Sequence variants of a minibinder against an Aurantimicrobium PKD domain-containing protein

The target was a PKD domain-containing protein from Aurantimicrobium, with the sequence: MGLLKVDNVCKPAAPAVPAPVTPVEVVYDPIDLADLASFSPQTISLSSQPAGWGVVALPVNFIASSSTHVVSGGLFGQATEVRFTPHTFEWSFGDGTATTTSQGGSRWEQLGVADFSTTSTSHVFDHAGTFTASVTVRYGVEYRIGSGGWSSVSGVLSRDASTSLVLVLSADTVLTKGDCITARDARSCP

The starting 65-residue minibinder had the sequence: MSRRRKPVRLSPDPNKVPLEFEVEARDPEQKAVAKELAEVLAKYLNADVEIVREGDAVILRFRRR

A model of the two together, with the target as the first chain:
């Protein structure tokens, strides 16, 4: 059972156990990202709707699977937990465009929107091709030793997701005069 | 610019979605995607679809029920 005795190096363990054991919890320096190098955030899957394909001028909805999570391990011989919190998603869509979001997105059905709706993580391709999309996630990092509280670590840690291939086809509407005339409403043939 | 074709655009009003689409699809994988698009549009339009293959194109023709 450890006690933290300094403001910027060690954190206390929760009390309520027998008092007389001599725990050693003090470290000389603040823990940094290099000290936590053996801890890695979970792998990130990148998926799309529609899965693996799209149509020029229609949105493709990209979803990166990343949320706050904890990884357990050891640090200096003590049980340690590291909490990764995604803050920033840096997208590359394989067509020379890129964007940054604060979230990894959700499926159209989870958002309660129709297929091919624009979302915060969607992309519209302006030409046909096979595109490799990717995302890099930047995490805030916290740790705790034993049953103590969470301490923040300076800096951010980045992880690349797996890539996603998207086969994008061109499709055109073909307007025929007969179809529009039979509708009687010019707006029914946009 | 002189083509009578324009990129696919889905309207919330299915009566404003055209009934014929030409999809460029050259290989089997692209043709499979064209079929998936046909199925999505058929559901959206509440329509039957006829798929016609013409070389490098797949023509989707819809007929409302």
């Amino acid at each position: 059972m450890g006690l933290l005795k300094v403001d910027n190096v060690c954190k206390p363990a929760a009390p309520a156990v027998p008092a007389p054991v001599t725990p050693v919890e003090v470290v000389y320096d603040p823990i940094d990202l290099a000290d936590l190098a053996s801890f890695s955030p979970q792998t990130i899957s990148l998926s799309s709707q529609p899965a693996g394909w799209g149509v020029v001028a229609l949105p493709v909805n990209f979803i990166a699977s990343s949320s706050t999570h904890v990884v357990s391990g050891g640090l200096f011989g003590q049980a340690t937990e590291v909490r990764f919190t995604p803050h920033t998603f840096e997208w590359s869509f394989g067509d020379g465009t890129a964007t940054t979001t604060s979230q990894g997105g959700s499926r159209w059905e989870q958002l309660g929107v129709a297929d091919f709706s624009t979302t915060s993580t969607s992309h519209v391709f302006d030409h046909a091709g096979t595109f490799t999309a990717s995302v890099t996630v930047r995490y805030g990092v916290e740790y705790r030793i034993g049953s103590g509280g969470w301490s923040s670590v300076s800096g951010v840690l980045s992880r690349d997701a797996s890539t996603s291939l998207v086969l994008v086809l061109s499709a055109d509407t073909v307007l025929t005069k007969g179809d529009c005339i039979t509708a009687r409403d010019a707006r029914s043939c946009p | 610019m002189s083509r009578r074709r324009k990129p696919v655009r889905l309207s919330p009003d299915p009566n404003k979605v055209p009934l014929e689409f030409e999809v460029e699809a050259r290989d089997p994988e692209q043709k499979a995607v064209a079929k998936e698009l046909a199925e999505v549009l058929a559901k959206y339009l509440n329509a039957d679809v006829e798929i016609v293959r013409e070389g490098d194109a797949v023509i989707l023709r819809f007929r409302r029920r």

All structures and effects on binding were computed, and none was measured in an experiment.

Relative to the starting binder, R9F was predicted to strengthen the interaction. Binder R9, in a loop, had no lasting contact with the target, whereas F9 lay against target T173. The gain may have come from the ring covering the nonpolar part of that threonine. This mutant became the parent, the design on which further changes were made.

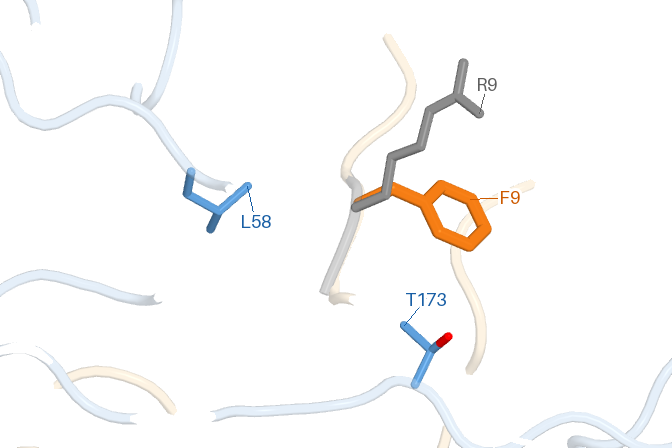
R9F beside target L58 and T173, with the old side chain in gray, the new one in orange and target residues in blue. Each close-up shows one of several predicted models, with close polar atoms joined by dashes; the description keeps to bonds found in a majority of the models.

Applied together, K6Y, V8L and V33Y were predicted to be highly detrimental to binding. In the parent, K6 in the first strand hydrogen-bonded to target T173, loop residue V8 sat among target V55, L58 and A171, and helix residue V33 met target W53 and L169. The mutant could not be placed reliably on the target. Larger side chains may have crowded the valine sites, but no change was isolated, and the parent was kept.

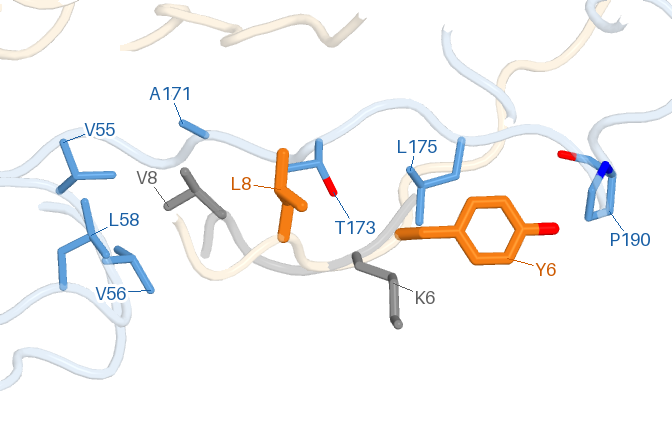
V8L and K6Y overlaid on the parent's pose, near target V55, L58, A171, T173 and L175.

The R4L/K6Y mutant, modelled with the target, appeared to be a stronger binder. Both first-strand positions kept their backbone hydrogen bonds, to target L175 and T173 respectively. The L4 side chain reached target C180, where R4 had touched target L175, and the Y6 ring rested against target T173, L175 and S188. Binder F9 also gained target R187, while V8 lost its packing with target A171. Uncharged side chains plausibly suited this partly nonpolar surface, and both changes were carried forward.

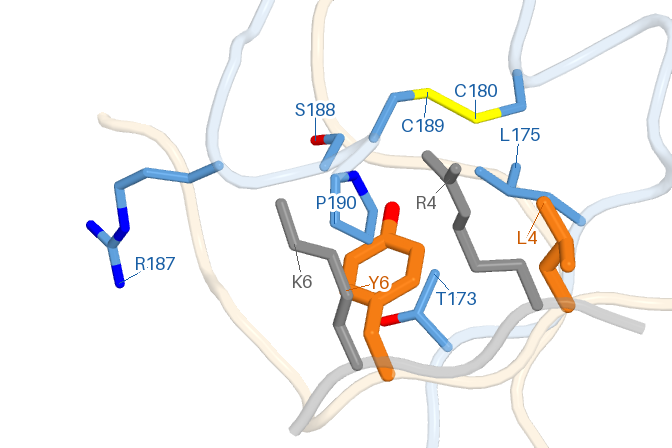
R4L and K6Y with target T173, L175, C180, R187 and S188.

Grafting L4Y, R5Q and E22I onto the parent greatly loosened its predicted grip. In the second strand, I22 kept the backbone bond to target D172 and added contact with target V174. In the first, however, Y4 lost target L175 and C180, Q5 left target D172 and only grazed target T173, and Y6 no longer lay against that threonine. Disruption of the first strand probably outweighed any gain in the second, and the changes were dropped.

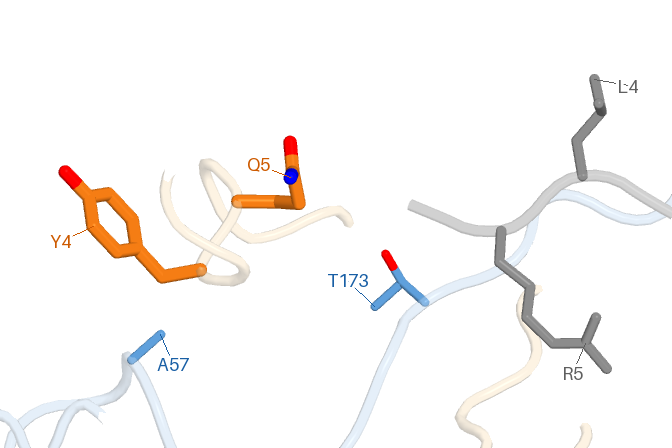
L4Y and R5Q near target A57 and T173, with the parent overlaid on the mutant's pose.

For F9I with V23Y, the prediction was much reduced binding. Binder V23, in the second strand, had contacted target L169, and the tyrosine spread onto target V55, S170 and A171 as well, while I9 met target V56 instead of R187. The binder shifted, gaining a salt bridge from R5 to target D172 but losing the packing of Y6, V8 and L10 with target T173, L58 and F116, respectively. The ring at position 23 may have been too large for the original fit. The parent was retained.

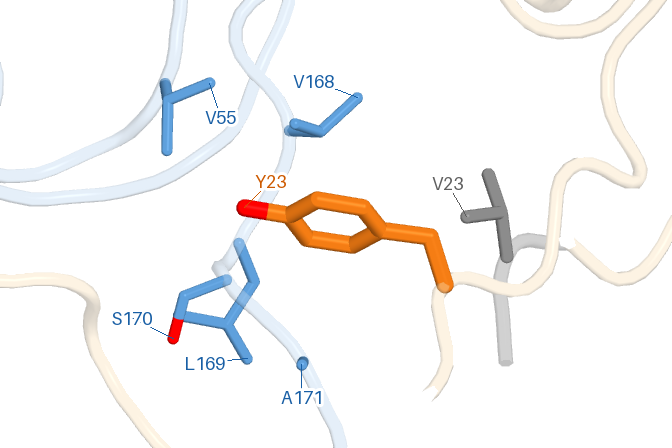
V23Y with target V55, L169, S170 and A171, the parent overlaid on the mutant's pose.

Compared with the parent, E36D and L37N made the computed interaction far weaker. In the parent's helix, E36 hydrogen-bonded to target W53, and L37 covered target W53 and V55. The mutant gave no dependable model of the complex and was set aside. Aspartate may have been too short for the hydrogen bond, or asparagine too polar for the hydrophobic patch.

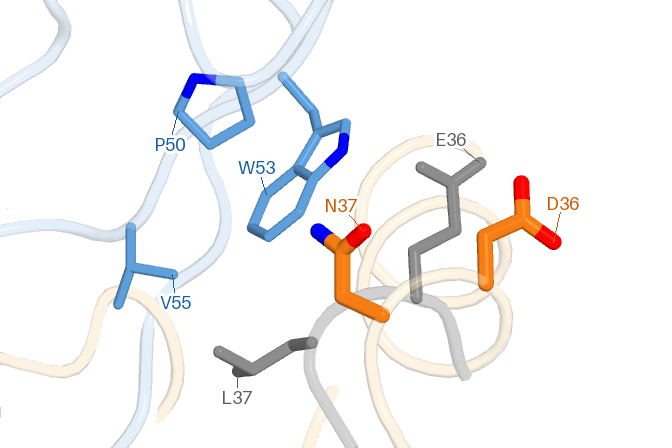
E36D and L37N overlaid on the parent's pose, with target P50, W53 and V55.

On its own, L37P was predicted to be detrimental to binding. Proline kept contact with target W53 but exchanged target V55 for L169. The binder moved, and although R5 gained a salt bridge to target D172, Y6, V8 and F9 lost their packing with target T173, L58 and R187, respectively. Proline lacks the amide hydrogen that a helix uses for its internal bonds, so local distortion could have caused the shift. The parent kept L37.

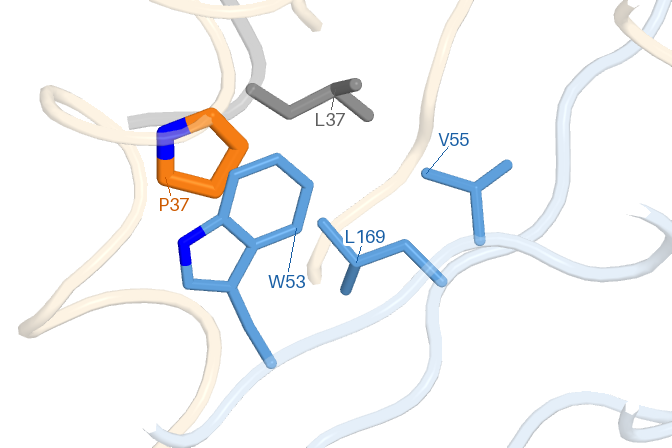
L37P with target W53, V55 and L169.

In the model, the R3D/R5K/V23T mutant seemed a much weaker binder. Binder R3, R5 and V23 had touched target V174, D172 and L169, respectively, and no trustworthy arrangement was found once they were replaced. Threonine would have put a hydroxyl beside a leucine, and the other changes altered the charge and reach of the first strand. Any of these could have contributed, and none was kept.

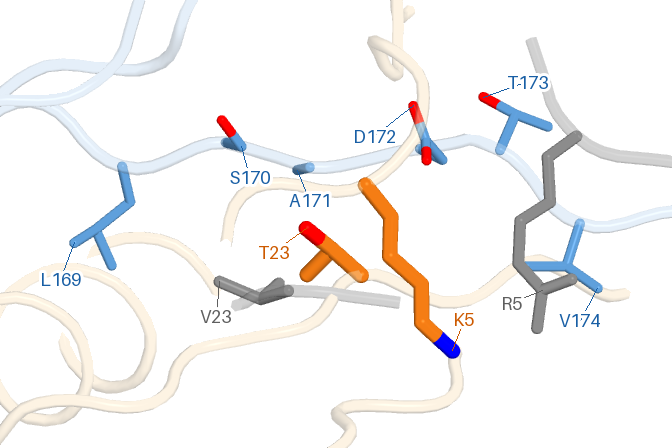
V23T and R5K overlaid on the parent's pose, along target L169 to V174.

Introducing Y6L left the predicted grip essentially unchanged. Leucine preserved the backbone bond to target T173 but gave up the ring's contacts with target T173, L175 and S188, while binder F9 moved from target R187 to T173. The tyrosine ring therefore seemed dispensable, perhaps because the backbone pairing mattered more or because F9 compensated. The parent kept Y6.

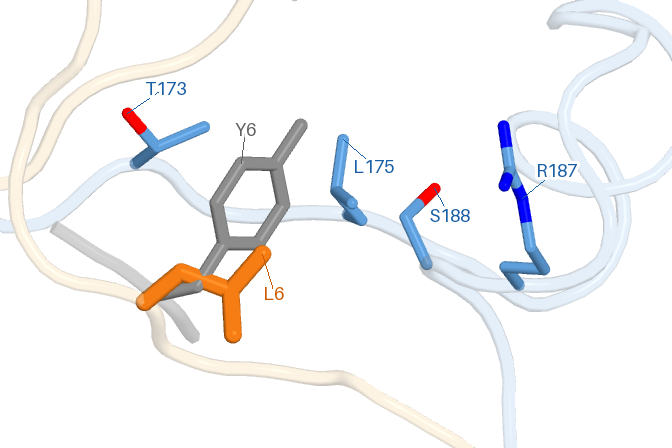
Y6L with target T173, L175, R187 and S188.

The prediction for R3A, F21W and L37Q together was a large reduction in binding. The mutant had no reliable placement, so its contacts could not explain the result. Alanine removed most of the side chain that had met target V174, tryptophan added bulk to the second strand, and glutamine put a polar amide where leucine had faced target W53 and V55. The parent was unchanged.

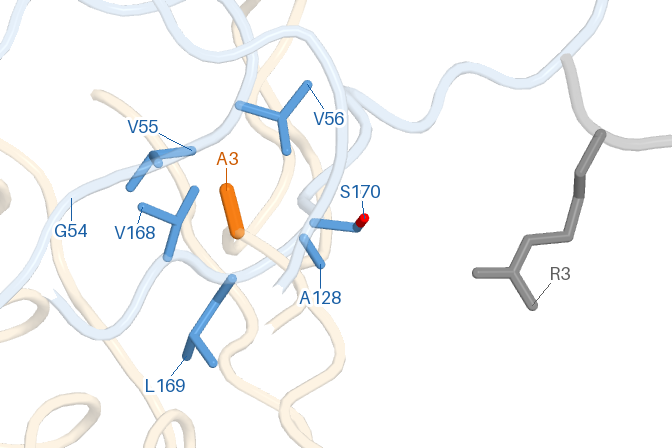
R3A overlaid on the parent's pose, with target residues including V55, V56, V168 and L169.

Relative to the parent, Y6N, P7W and L37F weakened the modelled interaction. F37 reached target W53 and V55, as leucine had. Neither N6 nor W7 held a stable contact, whereas Y6 had paired with target T173 and P7 had brushed target A171 to T173. The binder shifted, separating R3 from target V174 and L4 from target L175 and C180. Release of the first strand was the likely cost, although any of the changes could have triggered it. None was retained.

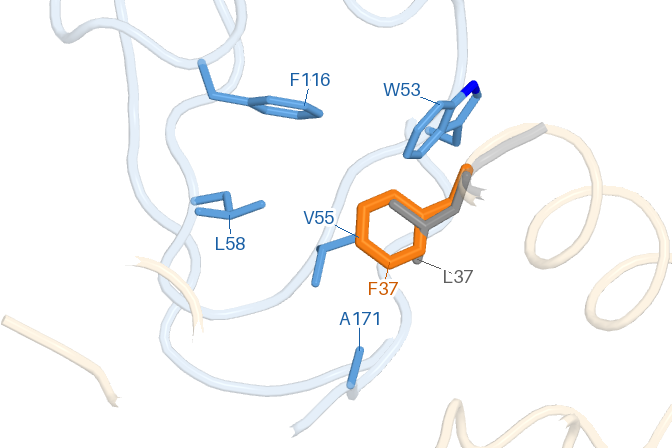
L37F with target W53, V55, L58, F116 and A171.

Applied to the parent, F9R, V23I and L37A were predicted to benefit binding. The restored R9 lay against target A57 and formed a salt bridge with target D126, which it had not done in the starting binder. I23 kept target L169 and extended to target A171, while A37 kept target W53 but lost V55. Elsewhere, binder M1 gained target K177 and V8 engaged target A171, while L4, V8 and L10 lost target C180, L58 and F116, respectively. Slightly more bulk at position 23 and less at 37 may have seated the binder so that arginine could find a partner. Their contributions were not separated, and all three entered the new parent.

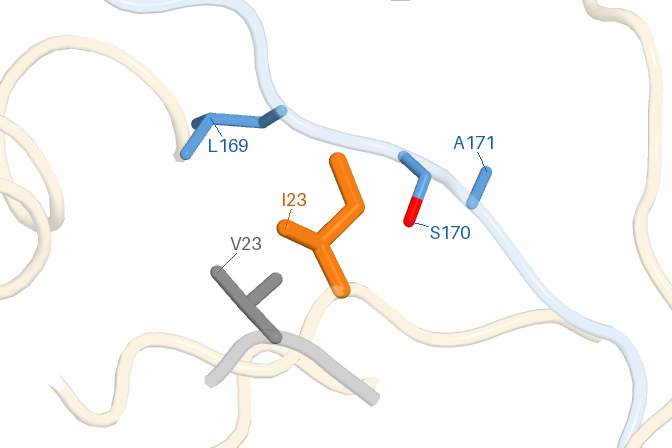
V23I with target L169, S170 and A171, the previous parent overlaid on the mutant's pose.

The L10V/E29Y/Q30M mutant, modelled in complex, appeared to be a far weaker binder. Loop residue L10 had nestled among target V55, L58 and A171, but the shorter valine held no steady contact. In the helix, Q30 had lain against target L167 and L169, whereas M30 only skimmed the former, and Y29, like E29, made only glancing contact. The binder moved and R9 lost its salt bridge. Loss of an anchor at position 10 or 30 could account for this, and the parent was kept.

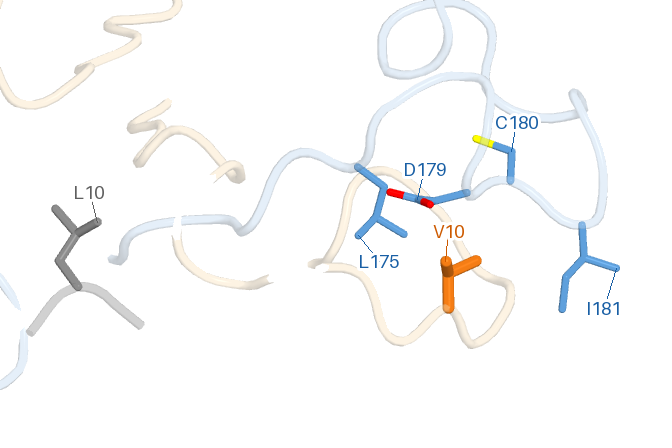
L10V with target L175, D179, C180 and I181, the parent overlaid on the mutant's pose.

Grafting A37P and L45Y onto the parent's helix left its predicted grip about the same. P37 touched target L169 as well as W53, and Y45 grazed target L58, where L45 had made no lasting contact. Binder Y44 gained a hydrogen bond to the backbone of target D115, but M1, V33 and L41 lost target K177, W53 and V55, respectively. Gains and losses apparently cancelled, and neither change was adopted.

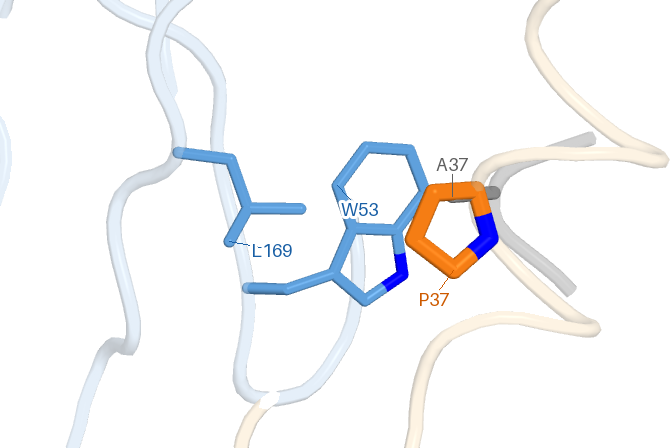
A37P with target W53 and L169.

For L4R with A37P, the prediction was reduced binding. R4 kept the backbone bond to target L175, and P37 again added target L169 while binder V33 lost target W53. The contacts did not clearly explain the difference from the previous mutant. A preference for leucine over arginine at position 4 would fit the earlier R4L/K6Y result, but L45Y might instead have masked a cost of proline. The parent was retained.

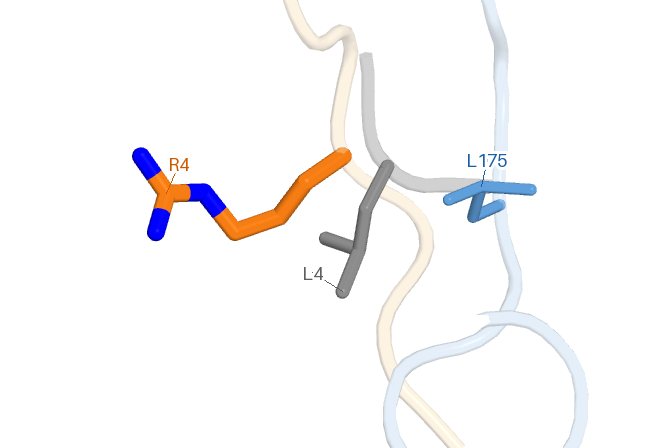
L4R beside target L175.

Relative to the parent, L4I, Y6L and E22M made the computed interaction neither appreciably stronger nor weaker. These positions kept their backbone bonds to target L175, T173 and D172, respectively. L6 matched the tyrosine's contacts with target T173 and L175, and M22 lay along target D172 as well as V174. The strands seemed to tolerate different side chains provided that their backbone pairing survived. The changes were not adopted.

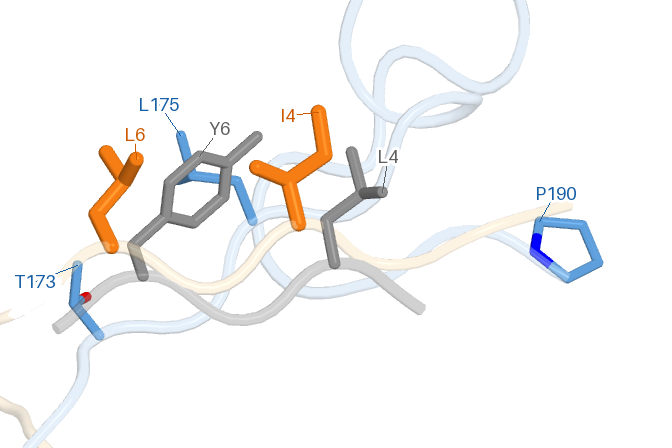
Y6L and L4I with target T173, L175 and P190.

The best design overall was the parent produced by F9R, V23I and L37A. It differed from the start by R4L, K6Y, V23I and L37A, and was predicted to bind far better, with a confidently modelled interface. Its sequence was: MSRLRYPVRLSPDPNKVPLEFEIEARDPEQKAVAKEAAEVLAKYLNADVEIVREGDAVILRFRRR

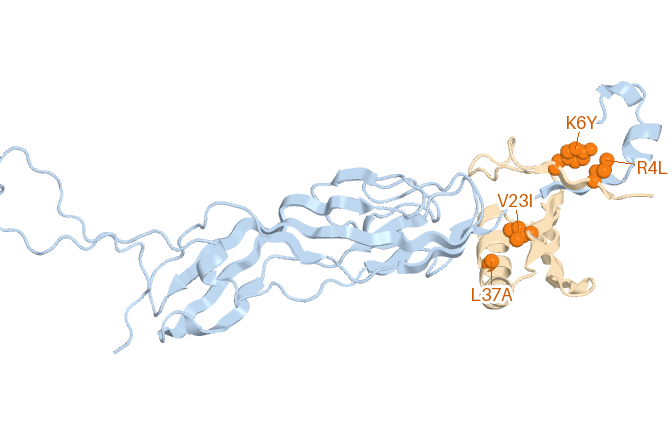
The final complex, with the target in pale blue, the binder in pale orange and side chains that differ from the start as orange spheres.

The predictions favored a binder that paired its backbone with target A171 to K177, through binder positions 2, 4, 6, 8 and 22. Leucine or isoleucine suited position 4 and tyrosine or leucine position 6, and the best design kept R3 and R5 beside target V174 and D172. Position 9 depended on context, with phenylalanine helping the starting binder and arginine reaching target D126 in the final one.

The predictions also favored close, mostly nonpolar cover of target W53, V55, L58, F116 and L169. Binder L10, I23, V33, A37, V40, L41 and Y44 supplied it, with Q30 lying along target L167 and L169 and E36 hydrogen-bonding to target W53. Proline at position 37 was disfavored against leucine and showed no advantage over alanine. Other features to avoid, inferred less securely from combined changes, were polar residues at 23 or 37, aromatic bulk at 23 or 33, shorter side chains at 10 or 36, and anything that pulled the first strand away from the target.